Student: The target is a bacterial dephospho-CoA kinase: MKIIGIGGMNGSGKDTVAKYLSEKFGFLNASATEMFLEELKKRGWPPDRESKRKLSAEWRREFGLGVIVDKGVELFNADPKKYKGLAVGSLRNPGEADRVHELGGIMLWVDAEPSIRYERIQKNLAERKGTHVEENKTFEEFLAEEKAEMKHSGDAATLSMGDVKARADITLDNSANVDSFKKTIEKALAAYL

The starting minibinder is: PPTPAEERFREYLESKIESARDNPLFREEAERLLRELEAGGSVRALYREFSESLARRIRAANQ

Here is the predicted structure of the unmutated complex.
């Protein structure tokens, strides 16, 4: 079973990788967000940030730091002939990256130029929700927050984008357009696909 | 009495056994883990073992 774990910078377009692997190469796209939302619905909990945080902490406590990866493996193995591999997107803690490696998978890190990531985040907020919970963040404020998120904690249980990046086997750049990025994905993963 | 975590894991395994009727390897592993849970096994340890066993078995079957 081929396992590809995906992490990346905010606004990098990292969800495009899992979507492309699914659409082009027959991978199961195991979305952490969808797993959380499905479980929250099952429990009758509201699909808000606080409930996701509580569920995430509970799952890590009950099942371990790699629970999202392990749930992806289960989804794949329920019908193993249906898919060519497993893509687990939006990995945010180093314990998840470690789990990908323990299961024989590889970790991808998706990045793009900071100004491009900032503009994508601003555009997405304006187009999707129409609500501004994080409105008026300057580019300088964005960079400062990102620098704090990239600090290495040394603790596999702590959310640290820097510790996830340090575990990456392959880095992908998505500074250009989506078609260019798809070619970048194919070139980088040619030996694994 | 079982803890809430143990009860949720039991329900999880029972659900997987039901949903995988056409995949005997997956079902057998889930059934084995359910027996180990009933024998006092750790939820975390059994859950991790489940993924490792499935990954190993599918890789072998696909060679």
């Amino acid at each position: 079973m081929k396992i590809i774990g995906i992490g990346g910078m905010n606004g990098s377009g990292k969800d495009t990788v899992a979507k492309y692997l699914s659409e082009k190469f027959g991978f199961l796209n195991a979305s952490a967000t969808e797993m959380f939302l499905e479980e929250l619905k099952k429990r009758g909990w509201p699909p808000d940030r606080e409930s996701k945080r509580k569920l995430s902490a509970e799952w890590r406590r009950e099942f371990g730091l790699g629970v999202i990866v392990d749930k992806g493996v289960e989804l794949f193995n329920a019908d193993p002939k249906k898919y060519k591999g497993l893509a687990v997107g939006s990995l945010r803690n180093p314990g998840e990256a470690d789990r990908v490696h323990e299961l024989g998978g590889i970790m991808l890190w998706v990045d793009a130029e900071p100004s491009i990531r900032y503009e994508r985040i601003q555009k997405n907020l304006a187009e999707r929700k129409g609500t501004h919970v994080e409105e008026n963040k300057t580019f300088e404020e964005f960079l400062a927050e990102e620098k704090a998120e990239m600090k290495h904690s040394g603790d596999a249980a702590t959310l640290s984008m820097g510790d996830v990046k340090a575990r990456a086997d392959i880095t992908l750049d998505n500074s250009a357009n989506v078609d260019s990025f798809k070619k970048t994905i194919e070139k980088a993963l040619a030996a694994y696909l | 009495p079982p803890t809430p975590a143990e009860e949720r894991f039991r329900e999880y395994l029972e659900s997987k056994i039901e949903s995988a009727r056409d995949n005997p390897l997956f079902r057998e592993e889930a059934e084995r883990l359910l027996r180990e849970l009933e024998a006092g096994g750790s939820v975390r340890a059994l859950y991790r073992e489940f993924s490792e066993s499935l990954a190993r078995r599918i890789r072998a079957a696909n060679q």

Tutor: All the structures and binding outcomes here are computed predictions, not measurements.

Student: What happens with N23W+F50Y+I58N in the binder?

Tutor: Predicted binding is reduced. N23 lies in a loop, F50 and I58 in helix 3. Neither the starting design nor this variant has a reliable placement on the target, so contacts cannot explain the difference. The start remains the incumbent.

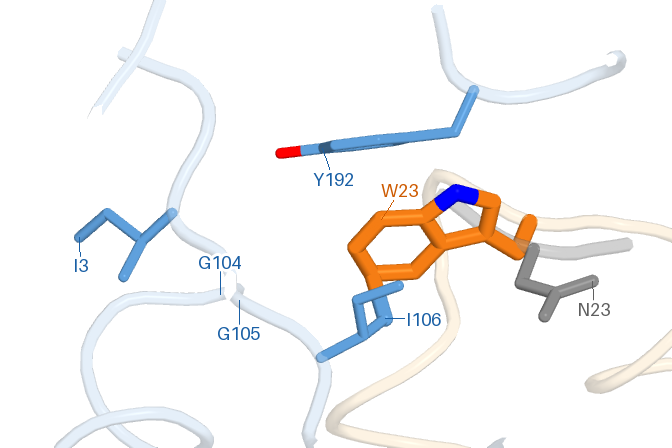
N23W, with the old binder overlaid on the new pose near target I3, G104 and G105; old side chains are gray, new ones orange and target residues blue. Only one of the repeated predictions is pictured each time, with dashes for its possible hydrogen bonds; some don't hold up in repeat predictions, and the text doesn't count them.

Student: And A55V, in helix 3?

Tutor: That is predicted to bind far more tightly. The binder now takes up a defined position, with V55 against target V73. Valine adds two methyl groups to alanine, and these plausibly reach a hydrophobic patch that can anchor the helix. A55V is carried forward.

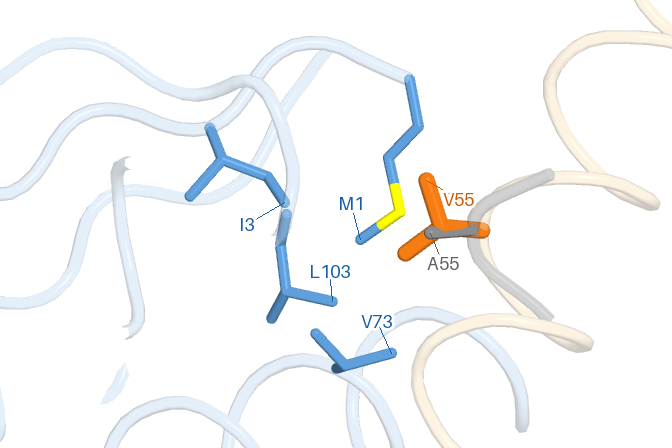
A55V beside target M1, I3, V73 and L103.

Student: The next step is E52Y+L54Q, on the same helix.

Tutor: The pair is predicted to impair binding. Binder E52 forms a salt bridge with target R99, which tyrosine gives up to rest against target L103. Position 54 stays against target N77, though with a more polar side chain. The lost charge pairing may be the cost, but the two changes are not separated. Neither is kept.

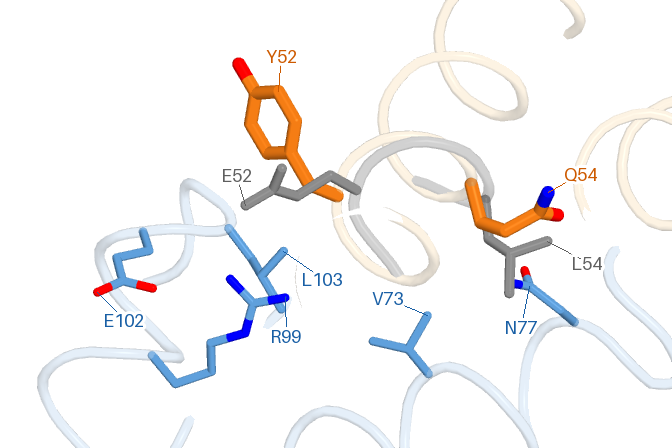
E52Y+L54Q among target V73, N77, R99, E102 and L103.

Student: What about F9L+Y12K, in helix 1?

Tutor: Predicted binding is improved. Leucine at 9 lies against target F63, as phenylalanine does. Binder Y12 packs against target E74 and hydrogen-bonds to it, whereas K12 only grazes target F63. Meanwhile, binder F50 gains contact with that glutamate. Removing two bulky rings may let helix 3 settle differently, though the contacts give no clear reason for the gain. Both changes join the incumbent.

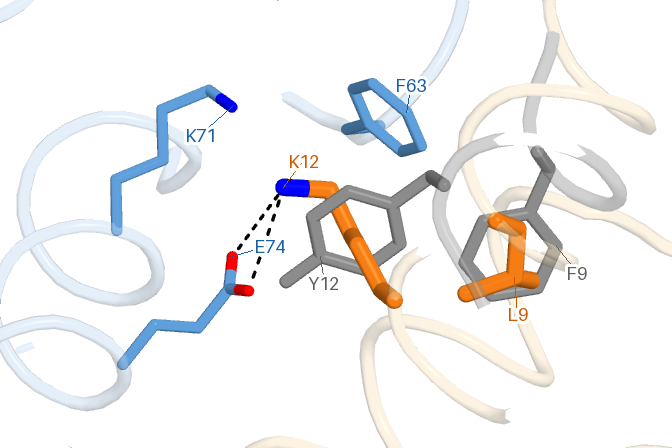
F9L+Y12K near target F63, K71 and E74.

Student: How does L9V+V43R fare?

Tutor: It is predicted to bind far more weakly. In the incumbent, L9 from helix 1 and V43 from helix 3 both lean on target F63, while the variant has no dependable placement. Valine shortens one hydrophobic contact, and arginine puts a long, charged side chain at the other. Either could spoil the fit around the ring, so the incumbent stands.

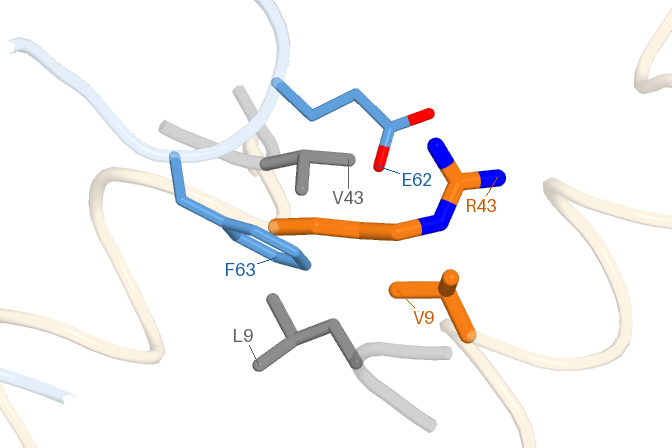
L9V+V43R overlaid on the earlier pose, beside target E62 and F63.

Student: And L9R+N62V?

Tutor: This is computed to be strongly unfavorable, and the pair is dropped. Binder N62, at the end of helix 3, only brushes target M1, while binder L9 packs against target F63. With both replaced, the binding arrangement becomes uncertain. I suspect the loss of leucine, since this step and the previous one both remove it, but each includes a second change.

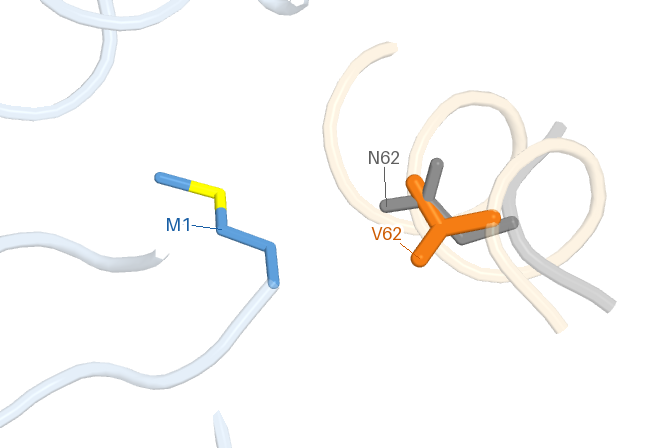
N62V overlaid on the earlier pose, near target M1.

Student: What does Y47D+V55L do in helix 3?

Tutor: Predicted binding is greatly reduced. Binder Y47 lies against target F63, D70 and E74, and hydrogen-bonds to E74 and the backbone of K71. Binder V55 now touches target M1 as well as V73. The variant has no convincing placement. Aspartate would remove the ring and bring a negative charge near two acidic residues, while leucine might crowd the valine's site. Either may be responsible, and neither is kept.

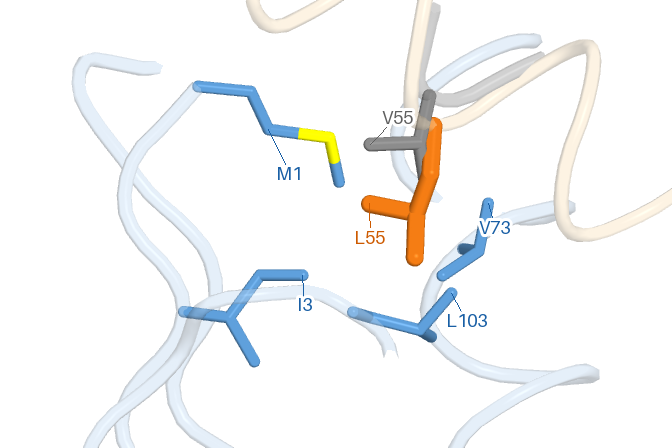
V55L overlaid on the earlier pose, among target M1, I3, V73 and L103.

Student: Then R44K, also in helix 3?

Tutor: It is predicted to impair binding severely. Binder R44 hydrogen-bonds to the backbone of target R61 and packs against target F63. With lysine, the binder adopts a different pose, with K44 against target V133. The charge is preserved, so in this sequence the arginine's reach or its broader hydrogen-bonding group may help hold the arrangement. The incumbent keeps R44.

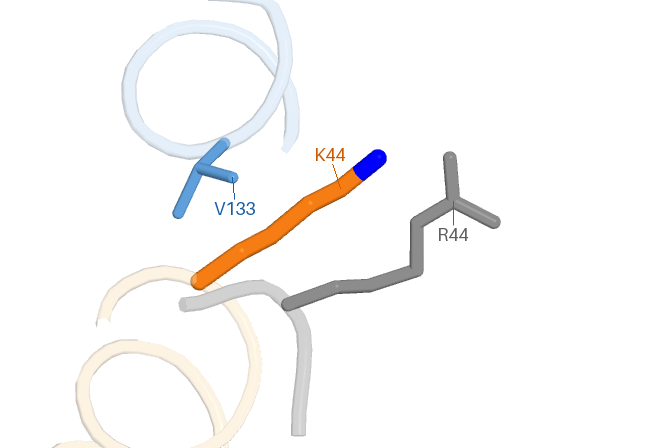
R44K, with the old binder overlaid on the new pose, near target V133.

Student: What about Y47R?

Tutor: The variant is predicted to bind much more weakly and is set aside. The tyrosine's packing and hydrogen bonds around target F63, D70, K71 and E74 give way to an unresolved interface. A positive charge might seem to suit the two acidic residues, but neither charge tried here works in the predictions. The site probably favors a rigid ring with a hydrogen-bonding tip.

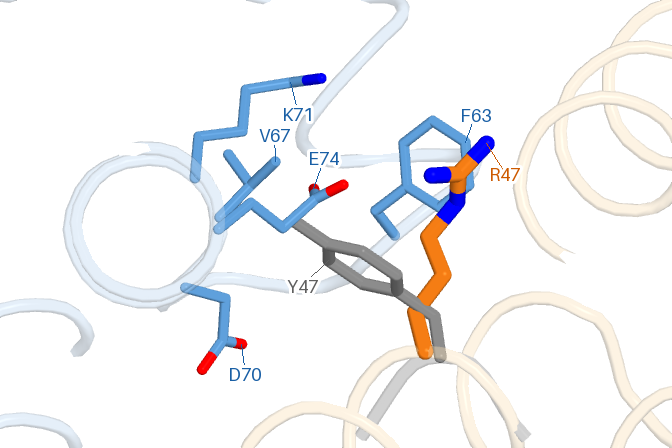
Y47R overlaid on the earlier pose, among target F63, V67, D70, K71 and E74.

Student: And V55Y?

Tutor: That is computed to be highly unfavorable. Binder V55 fits against target M1 and V73, whereas tyrosine leaves the binder without a settled position. Alanine does much worse than valine here, and the leucine variant also fares badly, although with a second change. I infer a shallow hydrophobic site that alanine underfills and tyrosine overfills. V55 stays.

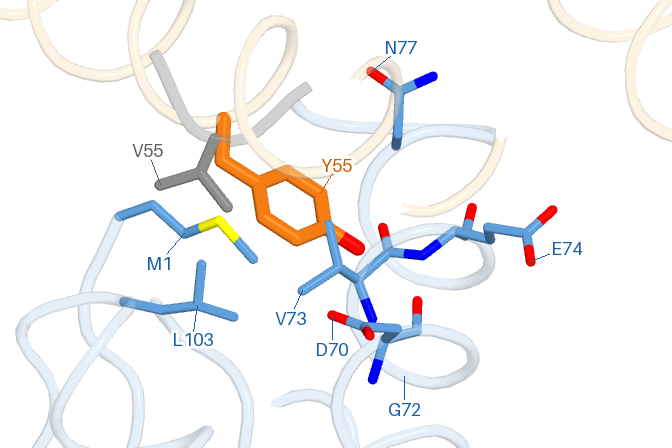
V55Y overlaid on the earlier pose, near target M1, V73, N77 and L103.

Student: What is the effect of R48D, in helix 3?

Tutor: Predicted binding is sharply reduced. Binder R48 makes a salt bridge with target E102. It also packs against target R99 and shares a backbone hydrogen bond with it, despite their like charges. With aspartate, no reliable complex emerges. A short acidic side chain would lose the salt bridge and could repel E102, which may outweigh any attraction to R99. The change is discarded.

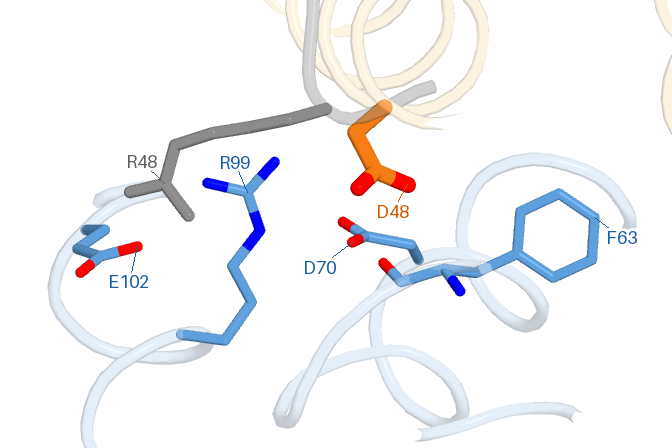
R48D overlaid on the earlier pose, near target F63, D70, R99 and E102.

Student: How about R48N?

Tutor: It too is predicted to bind far more weakly, again with no clear placement. Asparagine is neutral, so repulsion cannot account for both results. Both replacements lack arginine's length and positive charge, which suggests that reaching and pairing with target E102 matters. R48 remains.

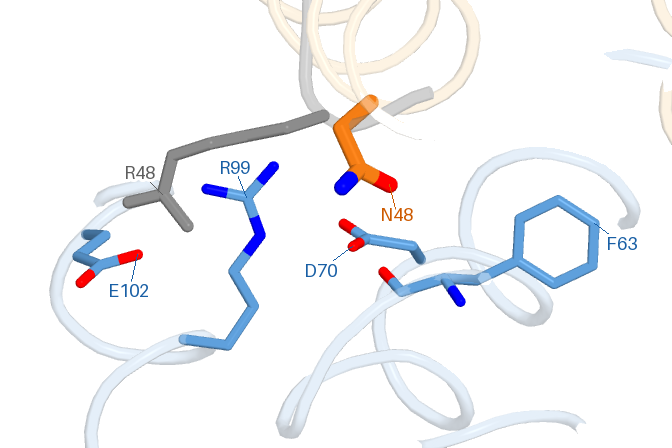
R48N overlaid on the earlier pose, near target F63, D70, R99 and E102.

Student: What comes of R44K+S51V+E52T, all in helix 3?

Tutor: Together they are predicted to improve binding, and all three are carried forward. K44 keeps the arginine's hydrogen bond to the backbone of target R61 and its contact with F63, and adds target G64. Binder S51 hydrogen-bonds to target D70; valine loses that bond but packs against both D70 and V73. T52 replaces the glutamate's salt bridge to target R99 with a hydrogen bond. Elsewhere, binder V55 gains target L103, while binder V43 and F50 lose contact with target F63 and E74, respectively.

R44K alone is strongly unfavorable in the predictions, so its effect depends on its neighbors. Broader hydrophobic packing around target V73 may steady the helix, but no single change can take the credit.

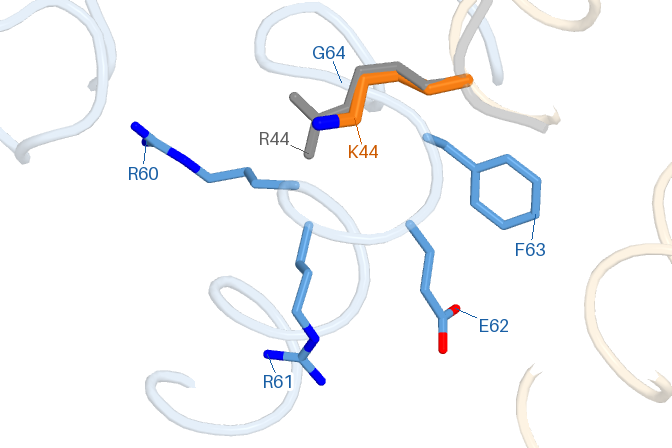
R44K beside target R60, R61, E62, F63 and G64.

Student: And S15A, in helix 1?

Tutor: This is computed to be very unfavorable. Binder S15 makes no lasting contact with the target, yet the alanine variant cannot be placed reliably. The contacts do not explain this, and an effect on the binder's own structure is only a guess. Serine stays.

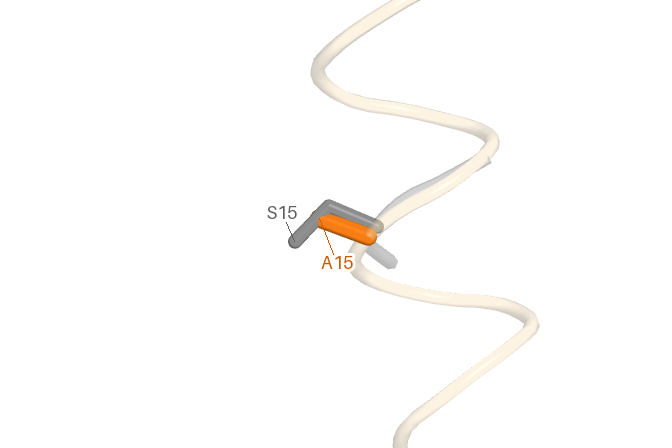
S15A overlaid on the earlier pose, with no target residue close enough to be drawn.

Student: What about K12L+T52Q+L54K?

Tutor: Predicted binding is greatly reduced, and the incumbent stands. Binder K12 sits near the like charge of target R43, T52 hydrogen-bonds to target R99, and L54 packs against target V73 and N77. The variant has no well-defined interface. Leucine at 12 could relieve repulsion, but the longer glutamine may misplace the hydrogen bond, and lysine brings charge to a hydrophobic contact. Both variants with a polar residue at 54 fare worse, though neither isolates it.

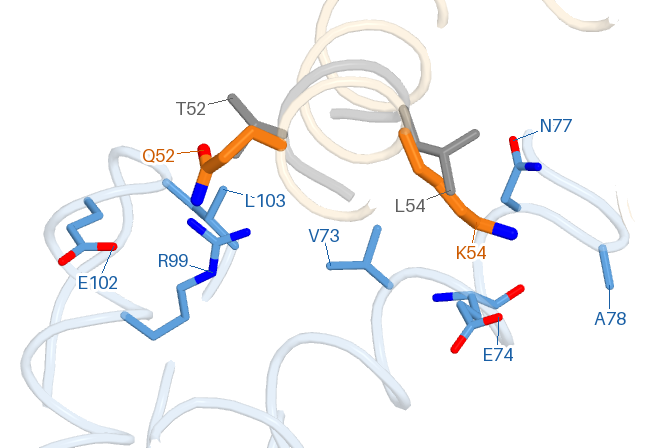
T52Q+L54K overlaid on the earlier pose, near target V73, N77, R99 and L103.

Student: Which design is best overall?

Tutor: The incumbent, carrying F9L+Y12K+R44K+S51V+E52T+A55V. It has a confidently modelled interface and is predicted to bind far more tightly than the start. Its sequence is: PPTPAEERLREKLESKIESARDNPLFREEAERLLRELEAGGSVKALYREFVTSLVRRIRAANQ

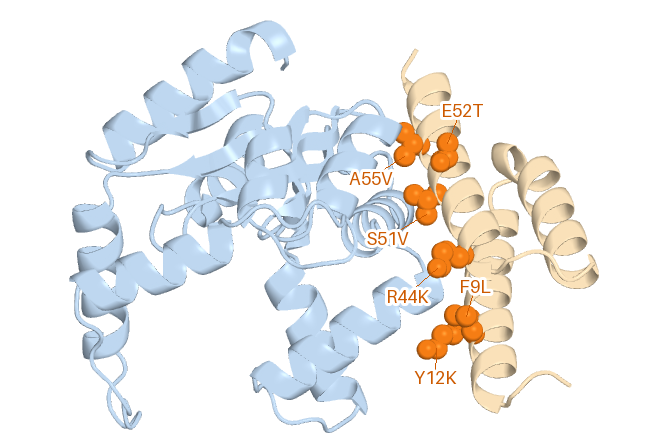
The whole final complex, with the target pale blue, the binder pale orange and side chains that differ from the start as orange spheres.

Student: So what does this target want from a binder?

Tutor: The predictions favor one helix carrying most of the interface, with compact hydrophobic side chains around target V73. Binder V55 has the clearest support, contacting target M1, I3, V73 and L103. Binder V51 and L54 also meet V73, and I58 extends the packing to target M1, F76, N77 and P80.

They also favor tyrosine at binder 47, against target F63, D70 and E74, and a long, positive arginine at 48 to pair with target E102. Binder T52 hydrogen-bonds to target R99, K44 to the backbone of target R61, and R59 to the backbone of target M1 and L103. From helix 1, binder L9 covers target F63, and K16 forms a salt bridge with target E74.

The predictions argue against alanine or a bulky ring at binder 55, charge at 47, short polar residues at 48, alanine at 15, and lysine at 44 without the accompanying changes at 51 and 52. More tentatively, they disfavor a shorter or charged side chain at 9 and a polar one at 54.